Interviewer: How does an antibody grip a site where greasy side chains sit among small polar groups and positive charges? That is the problem posed by our target, an AlpA family phage regulatory protein from Stenotrophomonas.

The target sequence is: MADEIALLPLKEVKQKVGISTATIYRMMARGEFPKPRKIGTKSLWFQPEIDAFILAVAAGNAWSPNMGQNMGQDLAA

The starting antibody Fv is: VH: QVQLVQSGAEVKKPGASVKVSCKGSGYDFTKFIFHWVRQAPGQRLEWIGEILKMYDDIRYNQKFKGRVTLTVDISASTAYMELSSLRSEDTAVYYCARKHIYSLDYEIWGQGTLVTVSS VL: DVVMTQSPLSLPVTPGEPASISCRSSQSVLDSLGYNELNWYLQKPGQSPQLLIYGASDRASGVPDRFSGSGSGTDFTLKISRVEAEDVGVYYCMQYLYDPYTFGQGTKVEIK

Backbone model:
């Protein structure tokens, strides 16, 4: 399932990143975690941005908003 | 000073609904995470769900999904929990609690609302 | 659901003496950032719960330094270095890494 391009609900985001909802909210408010897209009444996360967050943290780096764009395809722009 | 004030005790019959209010104060009510928790007599605390208006995020304990609705009225500075199709095992004290999205170290609770479900 | 198990369930204490409460989770609550998503609460008689410890080891605002938390992963401990009369009540651990958030059974601390 790696490299899949999808919109993820919070439950799936939490499963992928392994952090609490409260921490996700705090990090989003500080610009340290990808913000969701609002699709109708739903908030969904762009999977390449979540995957970029995971890769940044695994490398000991801070995540930034442009890291998902290095996947070679721009689906969110 | 910030205080959460909950609505008064309720006595309900099985099958009815109850709506508990949780009035607070403070600036920018959209940035507060509200949790709802209940405690039946002699039992442990049980998480019902949480709501954060800033991201339109509402999550429920699956045990209550389909029977519980959480809302926030920003203009009234009030959070609400509505529980439908009440059963005798829903008799409990219902608490609201909140924390600011930036806070780890500060969380305030309402005084609790006793809901009694009896025939 | 993650099961939180506290020990002991009842803890009579002598004022001025230390007290220790254990909390064990059925799954690790250590998140991928190295943060333990575990809180301790005190519910004093006739009151609502109040936050004592967040992140397993950090004291909440206004909590006296006689309270300390420790542990990681699945095993956690709350310690009171010198119990005072105002510390009586029921202590709960809670995990908030996984939905639903779950609490321990509670540990009733009372003066003997």
């Amino acid at each position: 399932m790696a490299d899949e391009i999808a919109l993820l609900p919070l439950k799936e985001v939490k499963q992928k990143v392994g952090i609490s909802t409260a921490t996700i909210y705090r990090m989003m408010a500080r610009g340290e975690f990808p913000k969701p897209r609002k699709i109708g009444t739903k908030s969904l996360w762009f999977q390449p941005e979540i995957d970029a967050f995971i890769l940044a943290v695994a490398a000991g780096n801070a995540w930034s908003p442009n890291m998902g764009q290095n996947m070679g395809q721009d689906l969110a722009a | 000073q910030v205080q959460l004030v909950q609505s008064g005790a309720e006595v309900k019959k099985p099958g009815a609904s109850v709506k508990v209010s949780c009035k607070g104060s403070g600036y920018d009510f959209t940035k507060f995470i509200f949790h709802w928790v209940r405690q039946a007599p002699g039992q442990r605390l049980e998480w019902i769900g949480e709501i954060l208006k800033m991201y339109d995020d509402i999550r429920y304990n699956q045990k209550f999904k389909g029977r519980v609705t959480l809302t926030v009225d920003i203009s009234a500075s009030t959070a609400y929990m509505e529980l439908s199709s009440l059963r005798s095992e829903d008799t409990a004290v219902y608490y609201c609690a909140r924390k600011h999205i930036y806070s780890l170290d500060y969380e305030i609770w309402g005084q609790g609302t006793l809901v009694t479900v009896s025939s | 659901d993650v099961v939180m198990t506290q020990s002991p369930l009842s803890l009579p204490v002598t004022p001025g003496e230390p007290a220790s409460i254990s909390c064990r989770s059925s799954q690790s609550v250590l998140d991928s950032l190295g943060y333990n998503e575990l809180n301790w609460y005190l519910q004093k008689p006739g009151q609502s719960p109040q936050l004592l410890i967040y992140g397993a080891s950090d004291r909440a605002s206004g909590v006296p330094d006689r309270f300390s938390g420790s542990g990681s992963g699945t095993d956690f401990t709350l310690k009171i270095s010198r119990v005072e009369a105002e510390d009586v009540g029921v202590y709960y651990c809670m995990q908030y890494l996984y939905d639903p958030y779950t609490f321990g059974q509670g540990t009733k601390v009372e003066i003997k």

Designer: It has to cover the greasy parts without stranding the polar ones. Every structure and outcome here is computed, a plausible guess rather than a measurement. HC and LC mark the antibody's heavy and light chains, each numbered sequentially, and residues without a chain label belong to the target.

Interviewer: We begin with tyrosine in place of HC Glu50, tryptophan in place of HC Leu52 and glutamine in place of LC Leu97. What happens?

Designer: The variant is predicted to bind worse, so the starting design remains the current lead. There, HC Leu52 rests against target Tyr25, HC Glu50 grazes Thr21 and Tyr25, and LC Leu97 meets Ile19. Two larger rings might crowd Tyr25, but the variant has no reliable placement to confirm that.

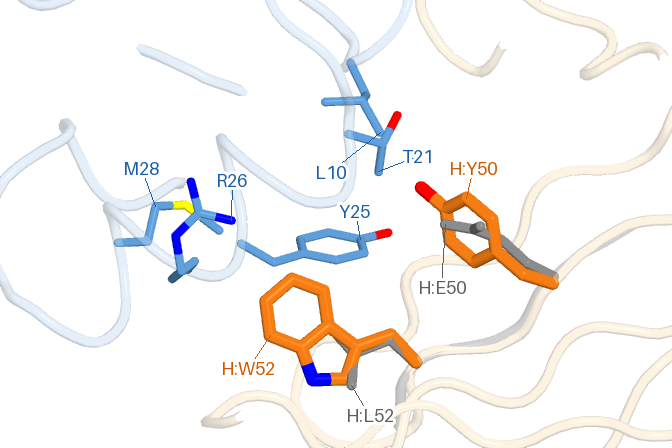
Tryptophan in place of HC Leu52 and tyrosine in place of HC Glu50 are overlaid on the earlier pose near Thr21 and Tyr25, with old side chains gray, new ones orange and target residues blue. Each close-up shows one of several predicted models, with close polar atoms joined by dashes; some don't hold up in repeat predictions, and the text doesn't count them.

Interviewer: What about leucine in place of HC Ile33, phenylalanine in place of LC Tyr96 and methionine in place of LC Leu97?

Designer: Together they are predicted to be neutral, and none is kept. HC Leu33 still meets Tyr25, the ring at LC 96 shifts from Ser20 to Ala22, and LC Met97 reaches Gly18 as well as Ile19. Similar side chains seem to do similar jobs.

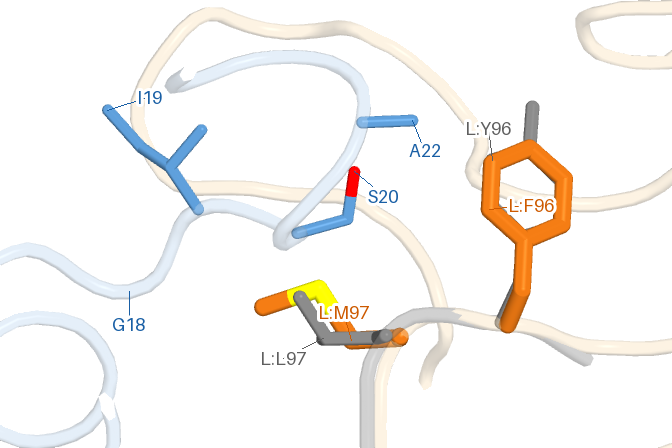
Methionine in place of LC Leu97 and phenylalanine in place of LC Tyr96 appear with target Gly18, Ile19, Ser20 and Ala22.

Interviewer: And leucine in place of HC Asp57, leucine in place of HC Tyr102 and asparagine in place of LC Glu37?

Designer: This is a better predicted binder and becomes the current lead. HC Asp57 lies against Leu10 and Tyr25, hydrogen bonding to the latter; leucine gives up that bond and nestles among Tyr25, Ser43 and Trp45. HC Leu102 keeps the contact with Ala29. LC Asn37 still hydrogen bonds to Ser20, but loses the bonds to its backbone and to Thr23. Nearby, HC Arg59 gains Leu10 and HC Tyr55 leaves Tyr25. An aromatic patch plausibly suits leucine better than a carboxylate, though no single change can take the credit.

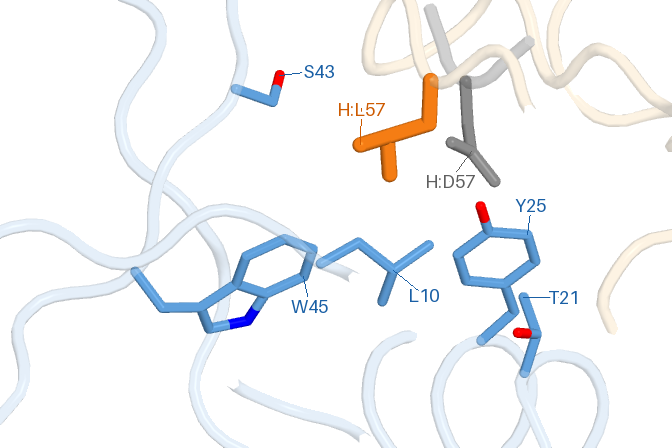
Leucine in place of HC Asp57 is shown with target Leu10, Tyr25, Ser43 and Trp45.

Interviewer: How does that design take valine in place of HC Ile33 and glutamine in place of HC Leu104?

Designer: The pair is computed to be strongly unfavorable and is dropped. In the current lead, HC Ile33 touches Tyr25 and HC Leu104 lies along Arg26. Shortening one and making the other polar may weaken that packing, but the new contacts cannot be modelled with confidence.

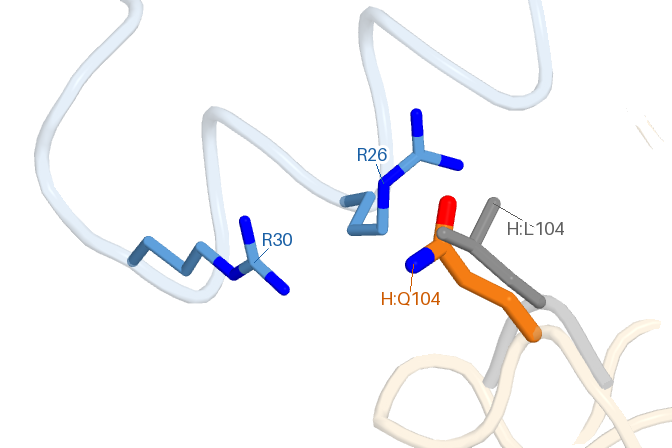
Glutamine in place of HC Leu104 is overlaid on the earlier pose beside target Arg26 and Arg30.

Interviewer: This round has methionine in place of HC Ile33, aspartate in place of HC Arg59 and phenylalanine in place of HC Leu102. The result?

Designer: It is predicted to bind far more weakly, so the current lead stands. HC Arg59 sits near the positive Lys14, which makes an acid look attractive, but it also leans on Leu10 and Thr21, which a short aspartate might not reach. The other changes could disturb contacts with Tyr25 and Ala29. Without a trustworthy pose, the cause stays open.

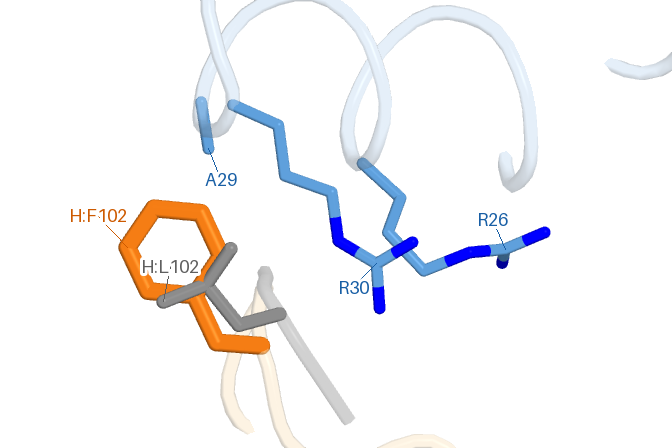
Phenylalanine in place of HC Leu102 is superimposed on the earlier pose near target Arg26, Ala29 and Arg30.

Interviewer: What does alanine in place of LC Asp99 do?

Designer: It is predicted to be severely deleterious and is not kept. LC Asp99, in the third light-chain binding loop, forms a salt bridge with Lys14. Alanine has no charge to offer, and the complex no longer settles into a convincing arrangement. Because the change comes alone, it suggests that this charge pair is an anchor.

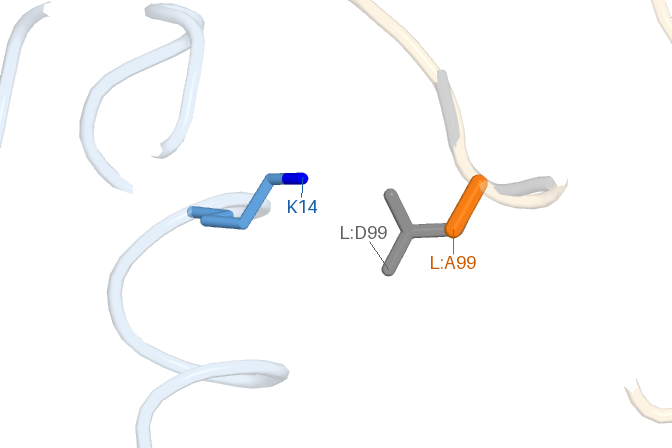
Alanine in place of LC Asp99 is laid onto the earlier pose beside target Lys14.

Interviewer: And isoleucine in place of HC Leu102, with valine in place of LC Leu97?

Designer: That gives a poorer predicted binder, so both leucines stay. HC Ile102 still meets Ala29, while LC Val97 keeps Ser20 but loses Ile19. The lost contact could matter, as could the stiffness of side chains that branch next to the backbone, but this round cannot separate them.

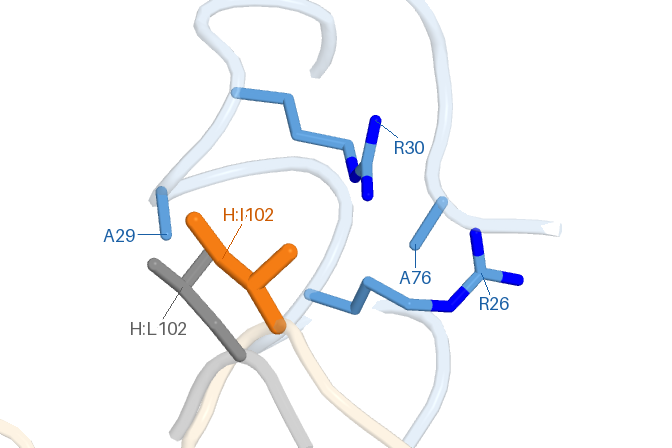
Isoleucine in place of HC Leu102 appears with target Arg26, Ala29 and Arg30.

Interviewer: How about phenylalanine in place of HC Leu52?

Designer: Predicted binding is about the same, and the leucine is retained. Either side chain rests against Tyr25, so there seems to be room for a ring but no reward for it.

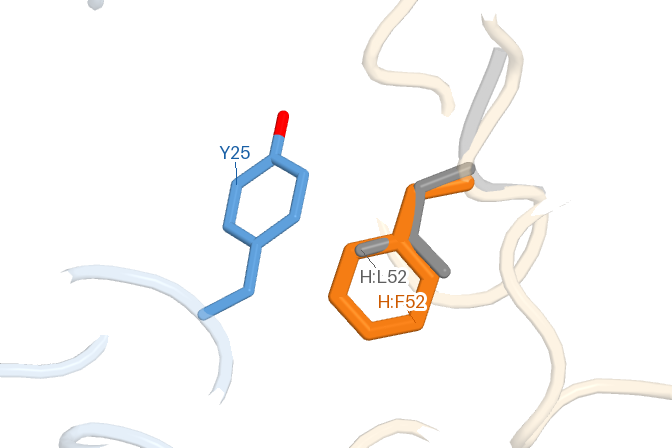
Phenylalanine in place of HC Leu52 is shown beside target Tyr25.

Interviewer: What comes of isoleucine in place of LC Asp31, tryptophan in place of LC Leu33 and glutamine in place of LC Asp99?

Designer: The variant is predicted to bind much worse and is set aside. In the current lead, LC Asp31 and LC Leu33 cover Ile19, and the leucine also touches Met27. The new placement is uncertain. Losing the charge that pairs with Lys14 could suffice, judging by the alanine round, although tryptophan may also be too bulky.

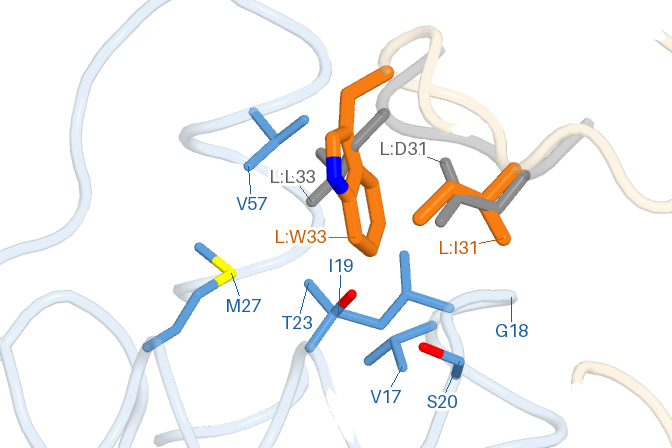
Tryptophan in place of LC Leu33 and isoleucine in place of LC Asp31 are overlaid on the earlier pose near target Ile19, Met27 and Val57.

Interviewer: What comes of methionine in place of HC Lys99 and asparagine in place of LC Tyr35?

Designer: The pair is predicted to be beneficial, and both enter the current lead. HC Lys99 only brushes Ala22, and methionine makes no lasting target contact. LC Tyr35 has none either, while asparagine just reaches Thr23. These contacts do not explain the gain. Removing a positive charge near a site bearing lysine and arginine might help, but that is conjecture.

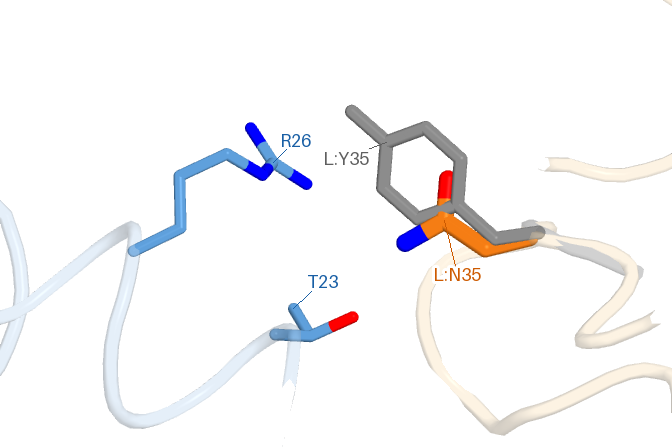
Asparagine in place of LC Tyr35 appears with target Thr23 and Arg26.

Interviewer: And glycine in place of HC Leu102?

Designer: The design is predicted to bind more tightly, so glycine is carried forward. Leucine presses on Ala29, whereas glycine merely skims Arg26 and Ala29, so added packing is not the reason. Perhaps glycine's flexible backbone lets the third heavy-chain loop sit more comfortably against the target helix.

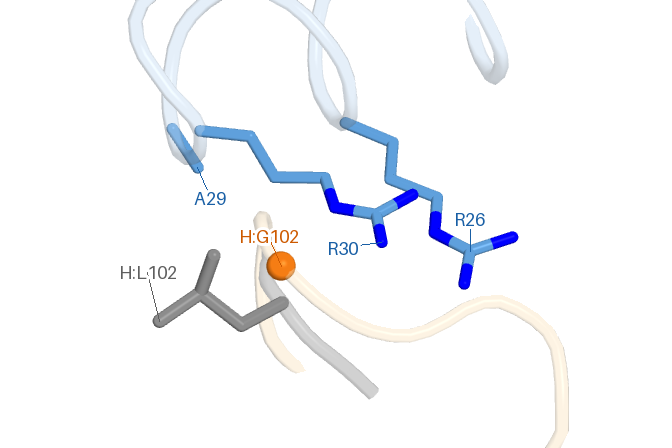
Glycine in place of HC Leu102 is shown with target Arg26, Ala29 and Arg30.

Interviewer: How does asparagine in place of LC Tyr101 fare?

Designer: It is computed to be neutral, and the current lead is unchanged. The tyrosine has only a glancing contact with Thr21 and Ala22, and asparagine makes no steady one. The ring apparently contributes little.

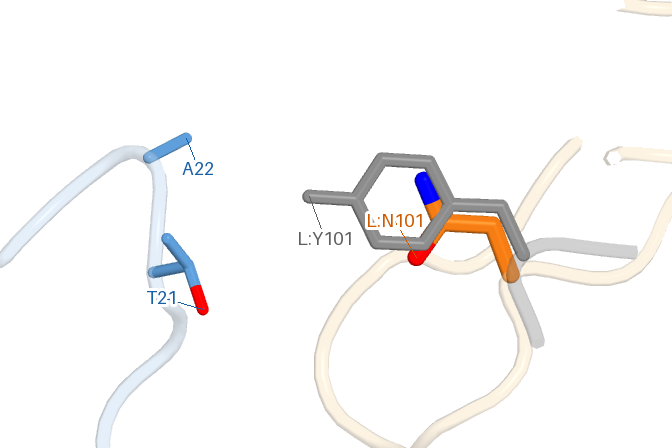
Asparagine in place of LC Tyr101 appears near target Thr21 and Ala22.

Interviewer: What about aspartate in place of HC Leu104, leucine in place of LC Asp31 and isoleucine in place of LC Tyr101?

Designer: That is a far poorer predicted binder, and none of it is kept. HC Leu104 fits against Ala22 and Arg26, LC Asp31 against Ile19, and LC Tyr101 is marginal. An acid near arginine and a leucine near isoleucine sound well matched, yet no dependable pose emerges. HC Leu104 may be needed as a nonpolar surface, though the other changes could share the blame.

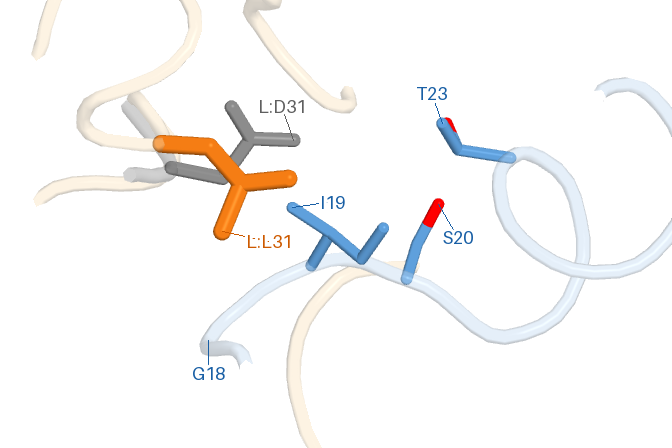
Leucine in place of LC Asp31 is superimposed on the earlier pose near target Gly18, Ile19, Ser20 and Thr23.

Interviewer: And asparagine in place of LC Asp58?

Designer: It makes no real difference to predicted binding and is not adopted. Neither side chain, in the second light-chain loop, stays in touch with the target, which probably makes this charge dispensable.

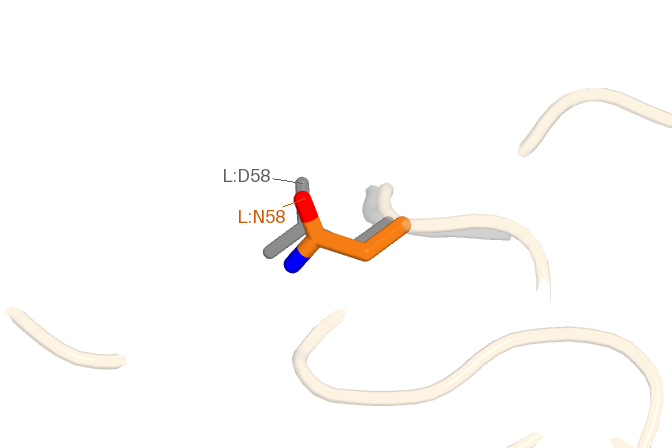
Asparagine in place of LC Asp58 is shown with no target residue close enough to draw.

Interviewer: What does asparagine in place of LC Leu97 do?

Designer: It is predicted to be neutral, so leucine stays. Leucine lies against Ile19 and Ser20, while asparagine scarcely reaches Ser20. That packing therefore seems optional, and losing Ile19 is unlikely by itself to explain the earlier round with valine here.

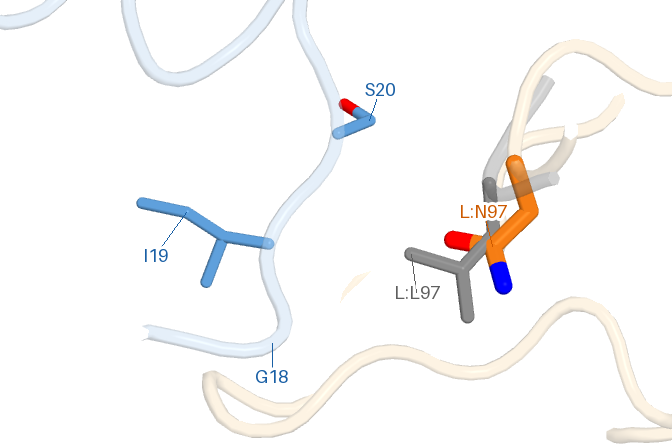
Asparagine in place of LC Leu97 appears with target Gly18, Ile19 and Ser20.

Interviewer: Which design comes out best overall?

Designer: The one from the glycine round: VH: QVQLVQSGAEVKKPGASVKVSCKGSGYDFTKFIFHWVRQAPGQRLEWIGEILKMYDLIRYNQKFKGRVTLTVDISASTAYMELSSLRSEDTAVYYCARMHIGSLDYEIWGQGTLVTVSS VL: DVVMTQSPLSLPVTPGEPASISCRSSQSVLDSLGNNNLNWYLQKPGQSPQLLIYGASDRASGVPDRFSGSGSGTDFTLKISRVEAEDVGVYYCMQYLYDPYTFGQGTKVEIK

It carries leucine in place of HC Asp57, methionine in place of HC Lys99, glycine in place of HC Tyr102, and asparagine in place of both LC Tyr35 and LC Glu37. It is predicted to bind far better than the start, with a confidently modelled interface.

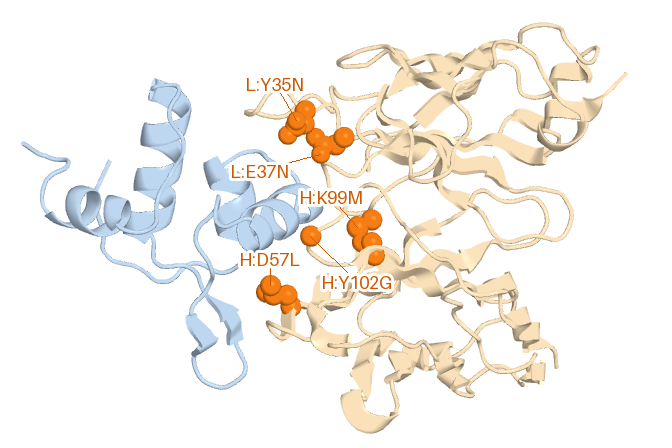
The whole final complex shows the target in pale blue and the binder in pale orange, with side chains that differ from the start as orange spheres.

Interviewer: So what does this target want from a binder?

Designer: The predictions favor nonpolar side chains around Tyr25, supplied by HC Ile33, HC Leu52, HC Ile101 and HC Leu57, which also reaches Trp45. HC Leu104 covers Ala22 and Arg26, and LC Leu33 covers Ile19, Met27 and Val57. They also favor acids facing the lysines: LC Asp99 at Lys14 has the clearest support, while HC Asp56 at Lys38 is modelled but untested. Hydrogen bonds complete the fit, from LC Ser32 to the backbone of Val17 and Gly18, LC Asn37 to Ser20, and the HC Tyr55 backbone to Ser43. At HC 102, glycine is favored over leucine despite touching less.

The predictions argue most directly against removing the acid at LC 99. They also discourage polar residues at HC 104 and greasy ones at LC 31, although that evidence comes only from combined changes.